# A nanobody against bacterial S-adenosylmethionine decarboxylase proenzyme

Target, S-adenosylmethionine decarboxylase proenzyme: MNGLGLHILMEFHECSIDILDKLDTLEETMNEAAMVAGATIIKSIFHQFAPQGVTGVVVIAESHLAIHTWPEHGYAAVDFFTCNAEMNYQMSYQLIAEALRSNKHSYKSIERGLITNSRKQLNEL

Starting nanobody, numbered sequentially along the chain: QVQLQESGGGLVQAGDSLRLSCAASGRTISDYIMGWFRQAPGKEREFVAASYAGTLYADSVKGRFTISRNNAKNTVYLQMNSLKPEDTAVYYCVAYLPERVRRLGSAESYDYWGQGTQVTVSS

Folding the sequences together gives this model.
């Protein structure tokens, strides 16, 4: 990992509409996803929107997981941000896909915190 | 295929600590999701904690209970601190091999169950 963190951006399409609107189920799923990856869970905070949709965050020692659902589109966006590239985020991804009953899903990873040596640049001015 | 045997239960007073052990045999537990459930008289079995690559706890025990494992000794532990009378229950060691990850808080997810050890917390 060349940066301070790895950001895994997950897309879940064609999900069960009923599951995408169930706060308790989504919170349980996201905490399980963090656990199976080997994360140290600190707390989670979830919110139910009207008329539908859920957003939530699981705070972990290694950074966080987050979810936002759009039941009207059968879609959920999930991100897993970690300072530990050795975490089994692939297991989290498969768990979430199954829990949401998603028939079309993918993810990509982005390195974050690519830090230039700004002290060295200042000295060269 | 996995046999689980709990030990370390007993009668303690509120505020005391107790450590439960679960010795596994038949298979090594390194790839298993291991956990603890409890059942108070007249109540359904309740999730307490699970251990895999990470750990997960029921809200009622967070900060007081710690699950740990020693794969070399094929043993799982539950350290219970600041015990309350409502912690009184039979505690069961549980396990399954996660070819597919199941709902960790559901008793039906676990294929293997120990015999249970009684924990009684007096006020």
């Amino acid at each position: 990992m060349n940066g301070l963190g790895l950001h895994i951006l997950m897309e879940f399409h064609e999900c069960s509409i009923d599951i995408l609107d169930k706060l308790d189920t989504l919170e349980e799923t996201m905490n399980e996803a963090a656990m199976v990856a080997g994360a140290t869970i600190i707390k989670s905070i979830f919110h139910q929107f009207a008329p539908q949709g859920v957003t939530g965050v699981v705070v972990i020692a290694e950074s966080h997981l987050a979810i936002h659902t759009w039941p009207e589109h059968g879609y959920a966006a999930v991100d897993f941000f970690t300072c530990n590239a050795e975490m089994n985020y692939q297991m989290s991804y498969q768990l979430i896909a199954e829990a949401l009953r998603s028939n079309k899903h993918s993810y990509k990873s982005i390195e974050r915190g690519l830090i230039t040596n700004s002290r060295k640049q200042l000295n060269e001015l | 295929q996995v046999q689980l045997q709990e030990s370390g239960g007993g009668l303690v007073q509120a505020g005391d600590s107790l450590r439960l052990s679960c010795a596994a045999s038949g298979r090594t537990i390194s790839d298993y999701i291991m956990g603890w459930f409890r059942q108070a008289p007249g109540k359904e079995r309740e999730f307490v904690a699970a251990s895999y690559a990470g750990t997960l706890y029921a809200d009622s025990v967070k900060g007081r209970f710690t699950i740990s494992r020693n794969n070399a000794k094929n043993t799982v532990y539950l350290q219970m601190n600041s015990l309350k009378p409502e912690d009184t229950a039979v505690y069961y060691c549980v396990a399954y091999l996660p070819e597919r990850v199941r709902r960790l808080g559901s008793a039906e997810s676990y294929d293997y169950w120990g015999q249970g050890t009684q924990v009684t917390v007096s006020s």

All structures and binding outcomes here are computed predictions, not laboratory measurements.

## The binder's loops and the helix bearing Glu32

The first mutant combines T28S in CDR1 with G105I in CDR3, and computed binding goes up. Binder position 28 makes no lasting target contact as either threonine or serine. Gly105 only grazes the target's Glu28 and Glu32, whereas Ile105 rests against both, plausibly using the nonpolar stems of their side chains. Nearby, the binder's Leu56 gains contact with Glu32 and its Leu104 with Val36, while its Arg103 loses packing against Glu28 and a hydrogen bond to Thr29. The contacts point to the isoleucine, though the replacements are not tested separately. Both are kept, and this mutant becomes the reference, the design on which subsequent mutants are built and against which they are compared.

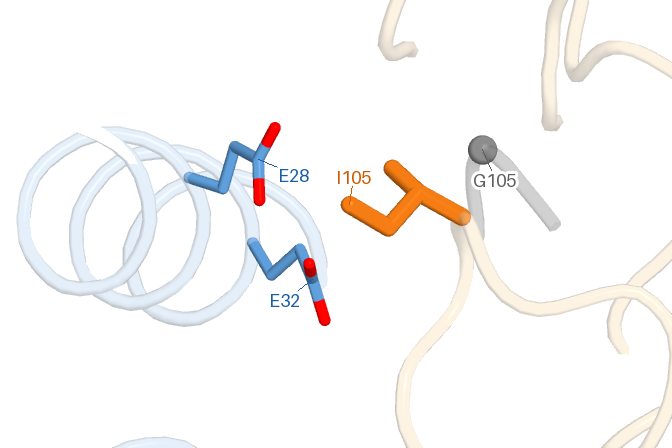
G105I beside Glu28 and Glu32, with the old side chain in gray, the new one in orange and target residues in blue. Throughout, dashed lines are the polar contacts of just the one model drawn; the discussion ignores those that don't recur across predictions.

Pairing Y52D in CDR2 with I105R is predicted to diminish binding sharply. In the reference, Tyr52 lies against the target's Met35, Val36 and Met91, a hydrophobic patch that should suit an aromatic ring better than a small, charged aspartate. Arginine might seem a good match for the glutamates beside position 105, but the pair leaves no reliable bound arrangement to inspect. Neither replacement is kept.

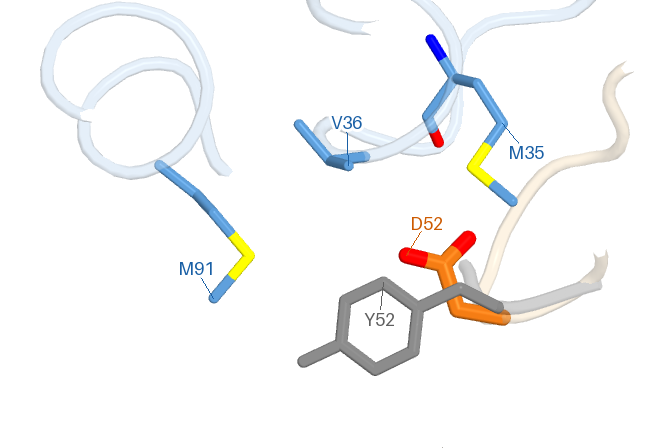
Y52D overlaid on the reference pose, with the target's Met35, Val36 and Met91.

With E99G alone, in CDR3, computed binding goes down steeply, and the nanobody can no longer be placed with confidence. The binder's Glu99 has no steady contact with the target, so the contacts do not explain this. One possibility is that a flexible glycine unsettles the shape of the loop. Glu99 stays.

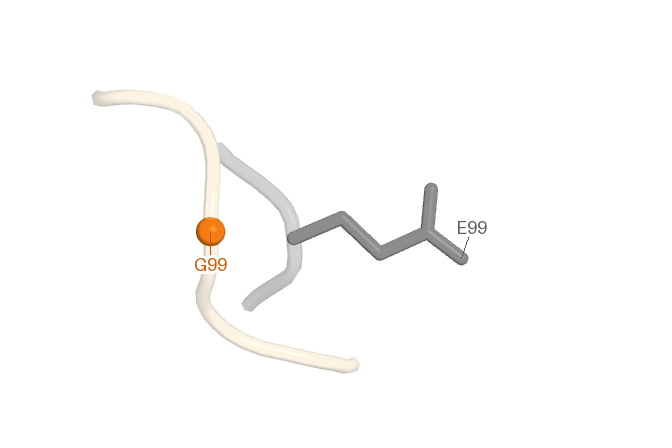
E99G overlaid on the reference pose, with no target residue near enough to draw.

The CDR2 replacements A53Y and L56G are together predicted to be very harmful. The binder's Ala53 only brushes the target from Met35 to Gly38, while its Leu56 leans on Asn31, Glu32 and Met35. Tyrosine may crowd the end of the target helix, and glycine removes the side chain that covers its flank. The mutant's docking is too uncertain to distinguish these explanations, and it is dropped.

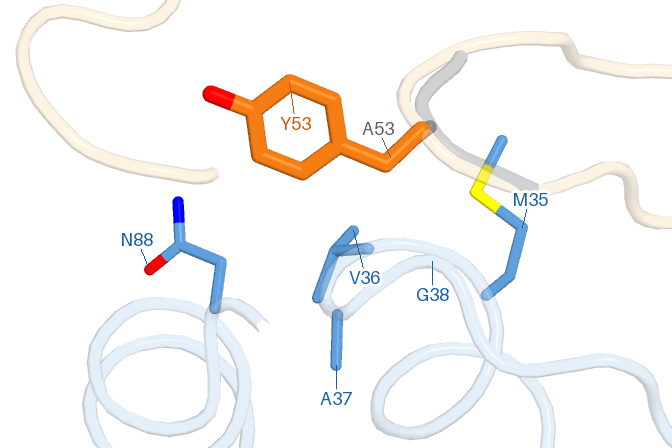
A53Y near the target's Met35, Val36, Ala37, Gly38 and Asn88.

## CDR3 and the target's helical face

A mutant carrying P98V and I105N is predicted to bind far more weakly, with no dependable position on the target. The binder's Pro98 makes only glancing contact with the target's Met91, but its ring restricts the backbone and may help shape CDR3. Asparagine at 105 offers a polar amide where isoleucine lays hydrocarbon against Glu28 and Glu32. Either change could be responsible, and the reference stands.

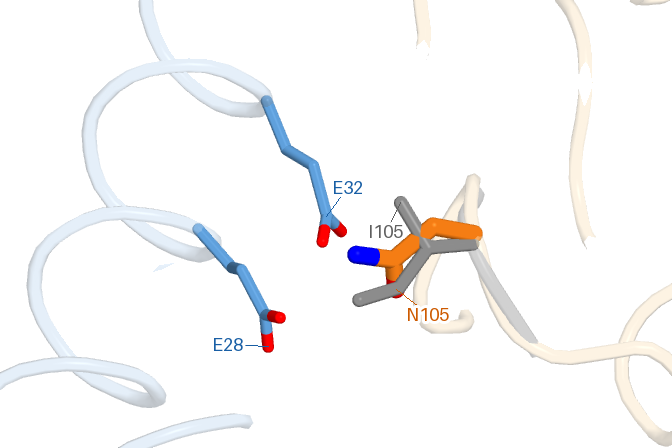
I105N overlaid on the reference pose, beside the target's Glu28 and Glu32.

On its own, L104I is predicted to boost binding. Like the leucine, Ile104 sits against the target's Glu32, Met35 and Val36 and hydrogen-bonds to Glu32 through its backbone. What is new is next door, where the backbone of the binder's Ile105 also forms a hydrogen bond to Glu32. Isoleucine branches closer to the main chain than leucine does, which may hold this part of the loop in a better position to meet the glutamate. This mutant becomes the reference.

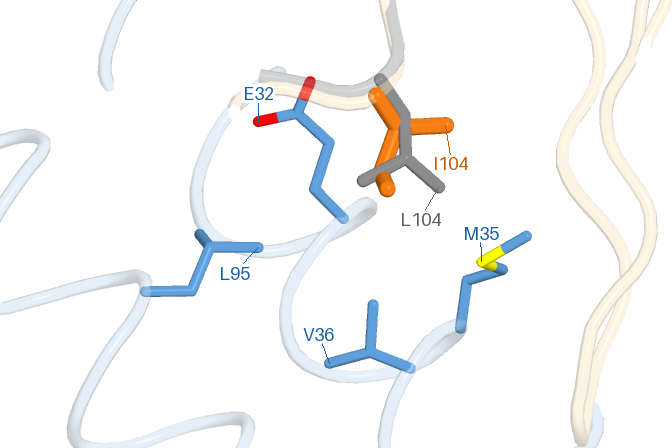
L104I among the target's Glu32, Met35, Val36 and Leu95.

When R103N and I104G are introduced together, computed binding goes down a long way. In the reference, Arg103 forms salt bridges with the target's Glu28 and Glu32, and Ile104 covers the adjoining nonpolar surface. Asparagine is short and uncharged, and glycine has no side chain, so the mutant gives up both kinds of interaction. That may be why no convincing complex emerges. The pair is discarded.

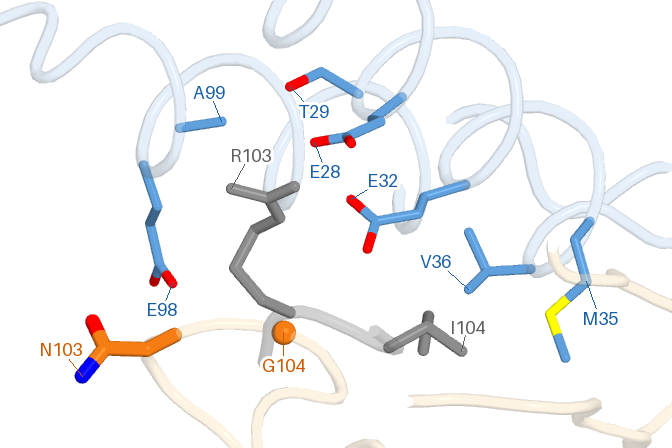
R103N and I104G overlaid on the reference pose, with target residues including Glu28, Glu32, Met35 and Val36.

## Around Met35 and Glu28

S51W, in CDR2, is predicted to be harmful. Serine and tryptophan alike only skim the target's Met35, so the large ring adds little to the interface. The binder's Pro98 does settle against Met91, but an added contact need not mean a better design. The contacts leave the decline unexplained, although the nanobody itself may have trouble accommodating the bulk. Ser51 is retained.

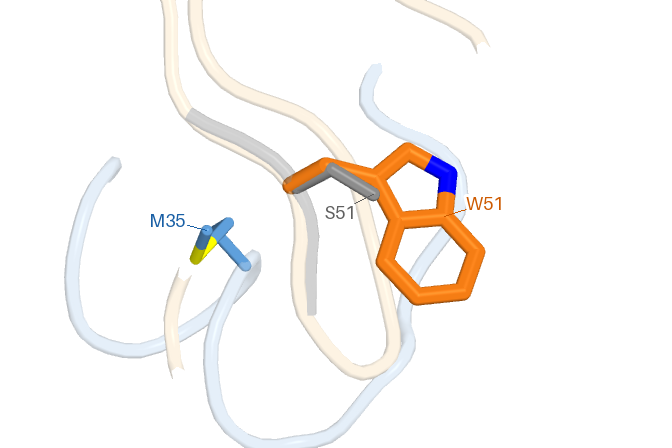
S51W next to the target's Met35.

The CDR3 combination of P98R and R103S is predicted to diminish binding greatly. It removes the arginine that pairs with the target's Glu28 and Glu32 and installs another where proline lightly touches Met91. The binder's net charge is unchanged, yet its placement becomes unreliable. This suggests that the location of the charge matters, though losing the proline could also contribute. Neither change is carried forward.

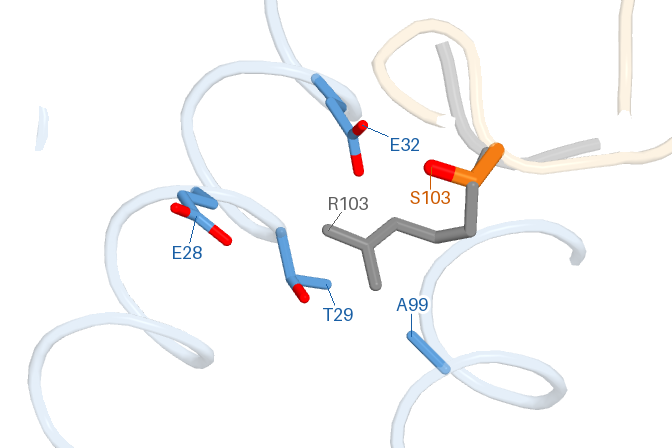
R103S overlaid on the reference pose, near the target's Glu28, Thr29, Glu32 and Ala99.

The single replacement R103Y gives a mutant predicted to bind much more weakly, and no trustworthy bound structure is found. Tyrosine is large and can donate a hydrogen bond, but it lacks the positive charge with which Arg103 engages the target's Glu28 and Glu32. Since nothing else changes, the loss can be assigned to this position, where bulk appears to be no substitute for salt bridges. Arg103 remains.

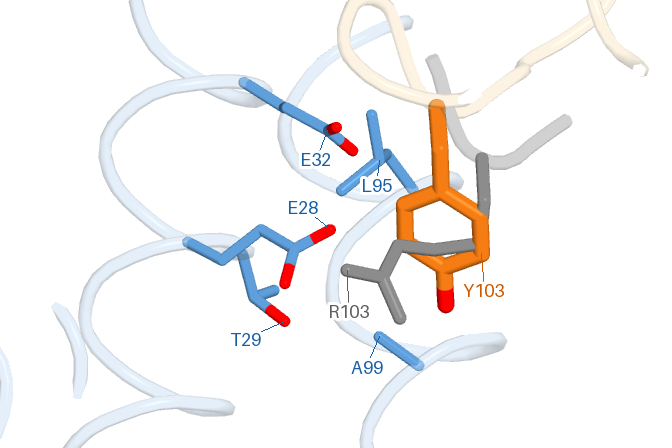
R103Y with the target's Glu28, Thr29, Glu32, Leu95 and Ala99.

For G54A in CDR2 with P98I in CDR3, computed binding goes down heavily. Here the new contacts can be read: Ala54 presses against the target's Met35 and Gly38, and Ile98 meets Met91 more fully than proline does. However, the backbone-to-backbone hydrogen bond between Gly54 and Met35 is gone. Glycine may permit a close approach that even a methyl group obstructs, though the change at 98 cannot be excluded as the cause. The reference is unchanged.

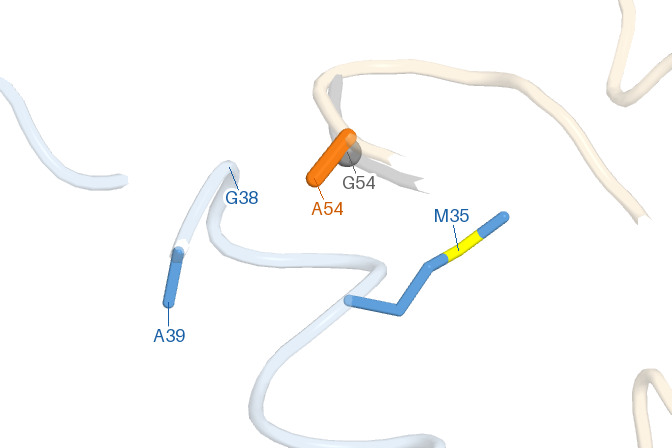
G54A beside the target's Met35, Gly38 and Ala39.

## CDR2, CDR3 and the surface from Met35 to Met91

Y52T together with R102Y is predicted to be strongly harmful, leaving the binding geometry unresolved. Threonine is probably too short to span the target's Met35, Val36 and Met91 as Tyr52 does. The binder's Arg102, in CDR3, has only a marginal contact with Leu95, and any effect of putting a ring there cannot be separated from the loss at 52. Both replacements are set aside.

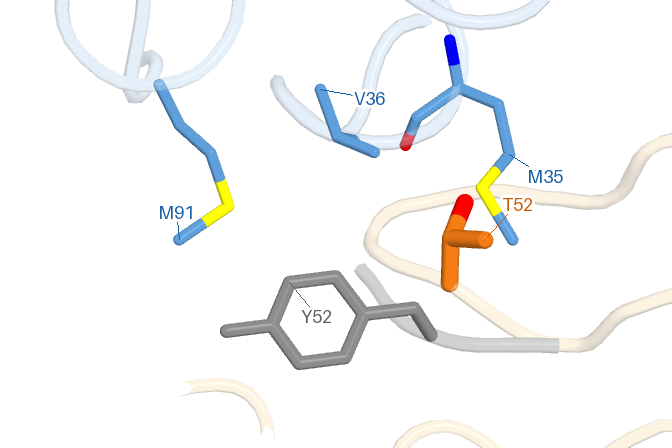
Y52T overlaid on the reference pose, facing the target's Met35, Val36 and Met91.

The mutant with Y52K and R103N is also predicted to bind far more weakly. Lysine brings a positive charge to the hydrophobic patch that Tyr52 occupies, while asparagine takes one away from the target's Glu28 and Glu32. Each looks poorly matched to its surroundings, and the nanobody finds no credible seat. The pair is not adopted.

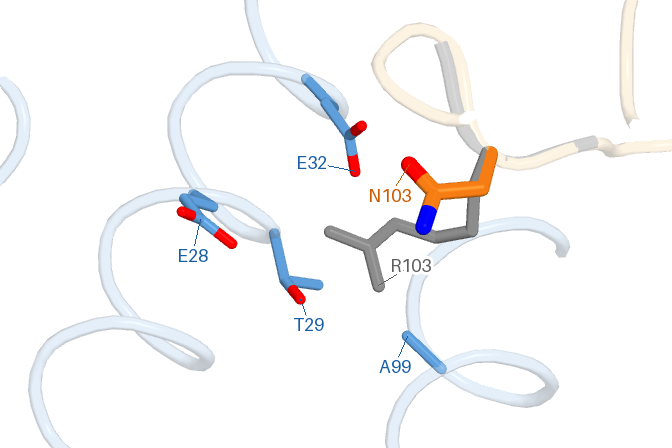
R103N overlaid on the reference pose, with the target's Glu28, Thr29, Glu32 and Ala99.

Combining S51L and L56Q in CDR2 is predicted to diminish binding severely, and the complex cannot be modelled reliably. Leucine adds bulk where Ser51 scarcely reaches the target's Met35, echoing the earlier tryptophan. Glutamine puts a polar tip where Leu56 lies along Asn31, Glu32 and Met35, and may shield the methionine less well. Their separate effects are unknown, and neither is kept.

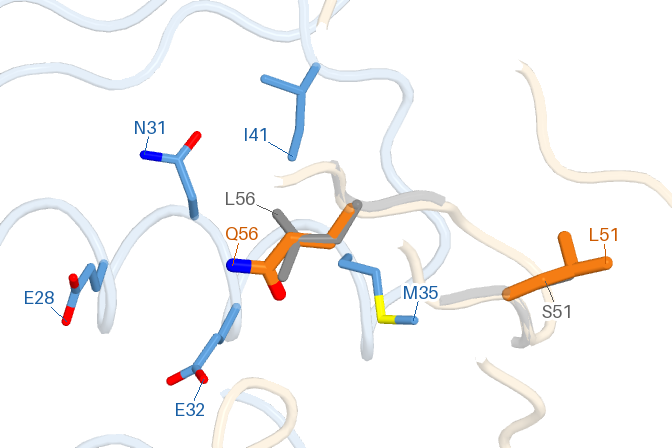
L56Q and S51L overlaid on the reference pose, with the target's Glu28, Asn31, Glu32, Met35 and Ile41.

With Y52M and I105L, computed binding goes down drastically, and the docking is again uncertain. Both new side chains are hydrophobic, but methionine lacks the flat ring that Tyr52 sets against the target's Met35, Val36 and Met91. Leucine branches differently from Ile105, which contacts Glu28 and Glu32 and hydrogen-bonds to the latter through its backbone. Shape therefore seems to matter at one or both positions. The reference holds.

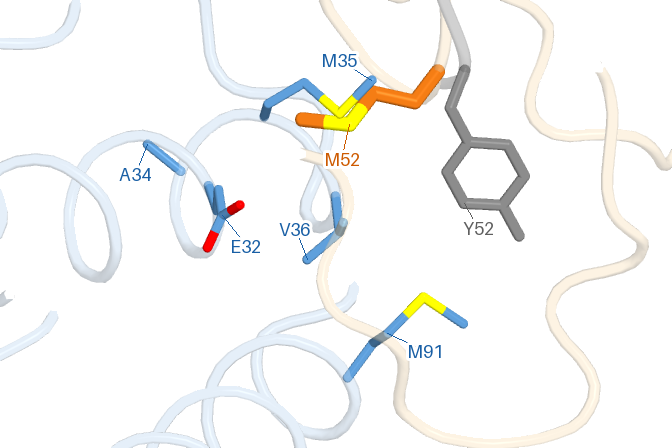
Y52M overlaid on the reference pose, near the target's Glu32, Ala34, Met35, Val36 and Met91.

T55M, in CDR2, is predicted to be harmless, with binding about the same. The binder's Thr55 sits at the fringe of the interface, just brushing the target's Met35 and Ile41, and the longer methionine does no more. The position seems to have room for a different side chain without profiting from this one. Thr55 is left in place.

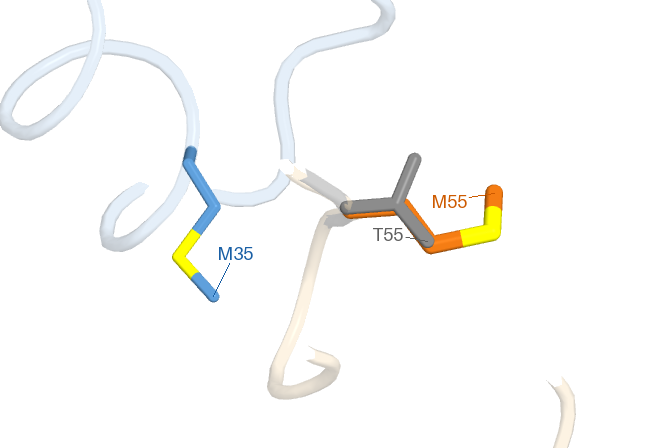
T55M alongside the target's Met35.

Making G54I and V101F together is predicted to be very harmful, and yields no well-defined complex. Isoleucine puts a branched side chain where Gly54 hydrogen-bonds to the backbone of the target's Met35. In CDR3, Val101 already nestles against Met91 and Leu95 on a second target helix, where phenylalanine may be too large. Crowding at either site is plausible, and the mutant is dropped.

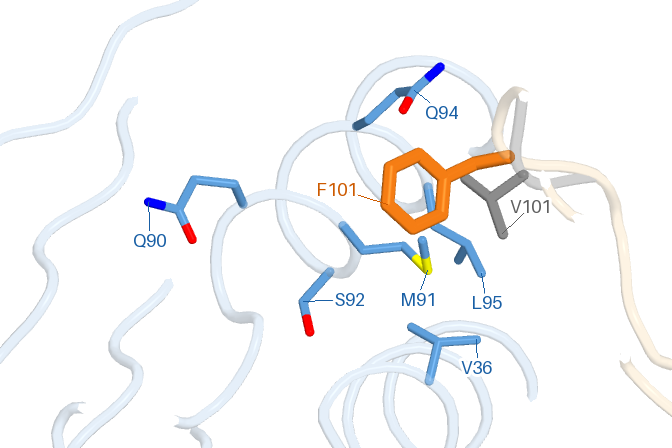
V101F overlaid on the reference pose, with target residues including Val36, Met91, Gln94 and Leu95.

Y52K paired with I104L is predicted to bind much more weakly, with no secure placement on the target. Restoring Leu104 reverses a helpful change beside Glu32, Met35 and Val36, but earlier designs dock with that leucine. The likelier main cause is therefore the charged lysine displacing Tyr52 from Met35, Val36 and Met91, although this mutant does not isolate it. Neither replacement is kept.

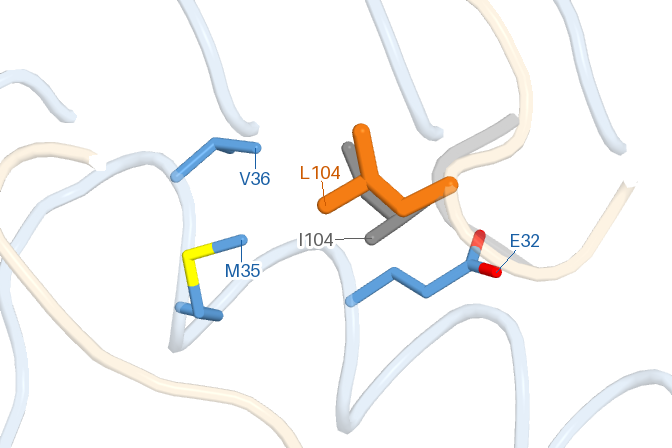
I104L against the target's Glu32, Met35 and Val36.

## What the target asks of a binder

The best design carries T28S, L104I and G105I. It is predicted to bind far more tightly than the starting nanobody, with a confidently modelled interface.

Its sequence: QVQLQESGGGLVQAGDSLRLSCAASGRSISDYIMGWFRQAPGKEREFVAASYAGTLYADSVKGRFTISRNNAKNTVYLQMNSLKPEDTAVYYCVAYLPERVRRIISAESYDYWGQGTQVTVSS

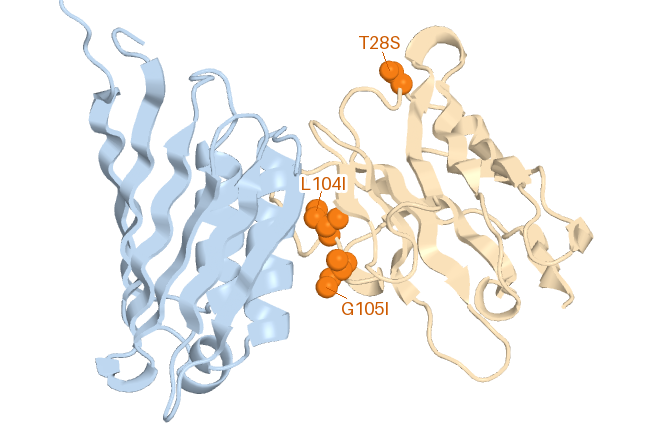
The whole final complex, with the target in pale blue, the binder in pale orange and side chains that differ from the start as orange spheres.

The predictions favor a binder that meets the target's Glu28 and Glu32 with both charge and close packing. Arg103 supplies the salt bridges, while Ile104 and Ile105 lie against the helix and hydrogen-bond to Glu32 through their backbones. At 104, isoleucine is preferred even to leucine.

On the hydrophobic surface formed by the target's Met35, Val36, Met91 and Leu95, the favored design offers aromatic Tyr52, compact Val101 and nonpolar Leu56, with Gly54 making a backbone hydrogen bond to Met35. Support for these choices is less direct, because each is replaced only alongside another residue.

The predictions argue against losing the charge at binder position 103, putting tryptophan at 51, or replacing Glu99 with glycine despite its lack of steady target contact. More tentatively, they disfavor small or charged residues at 52, any added side chain at 54 and the loss of Pro98. Methionine at the peripheral position 55 is tolerated but brings no predicted gain.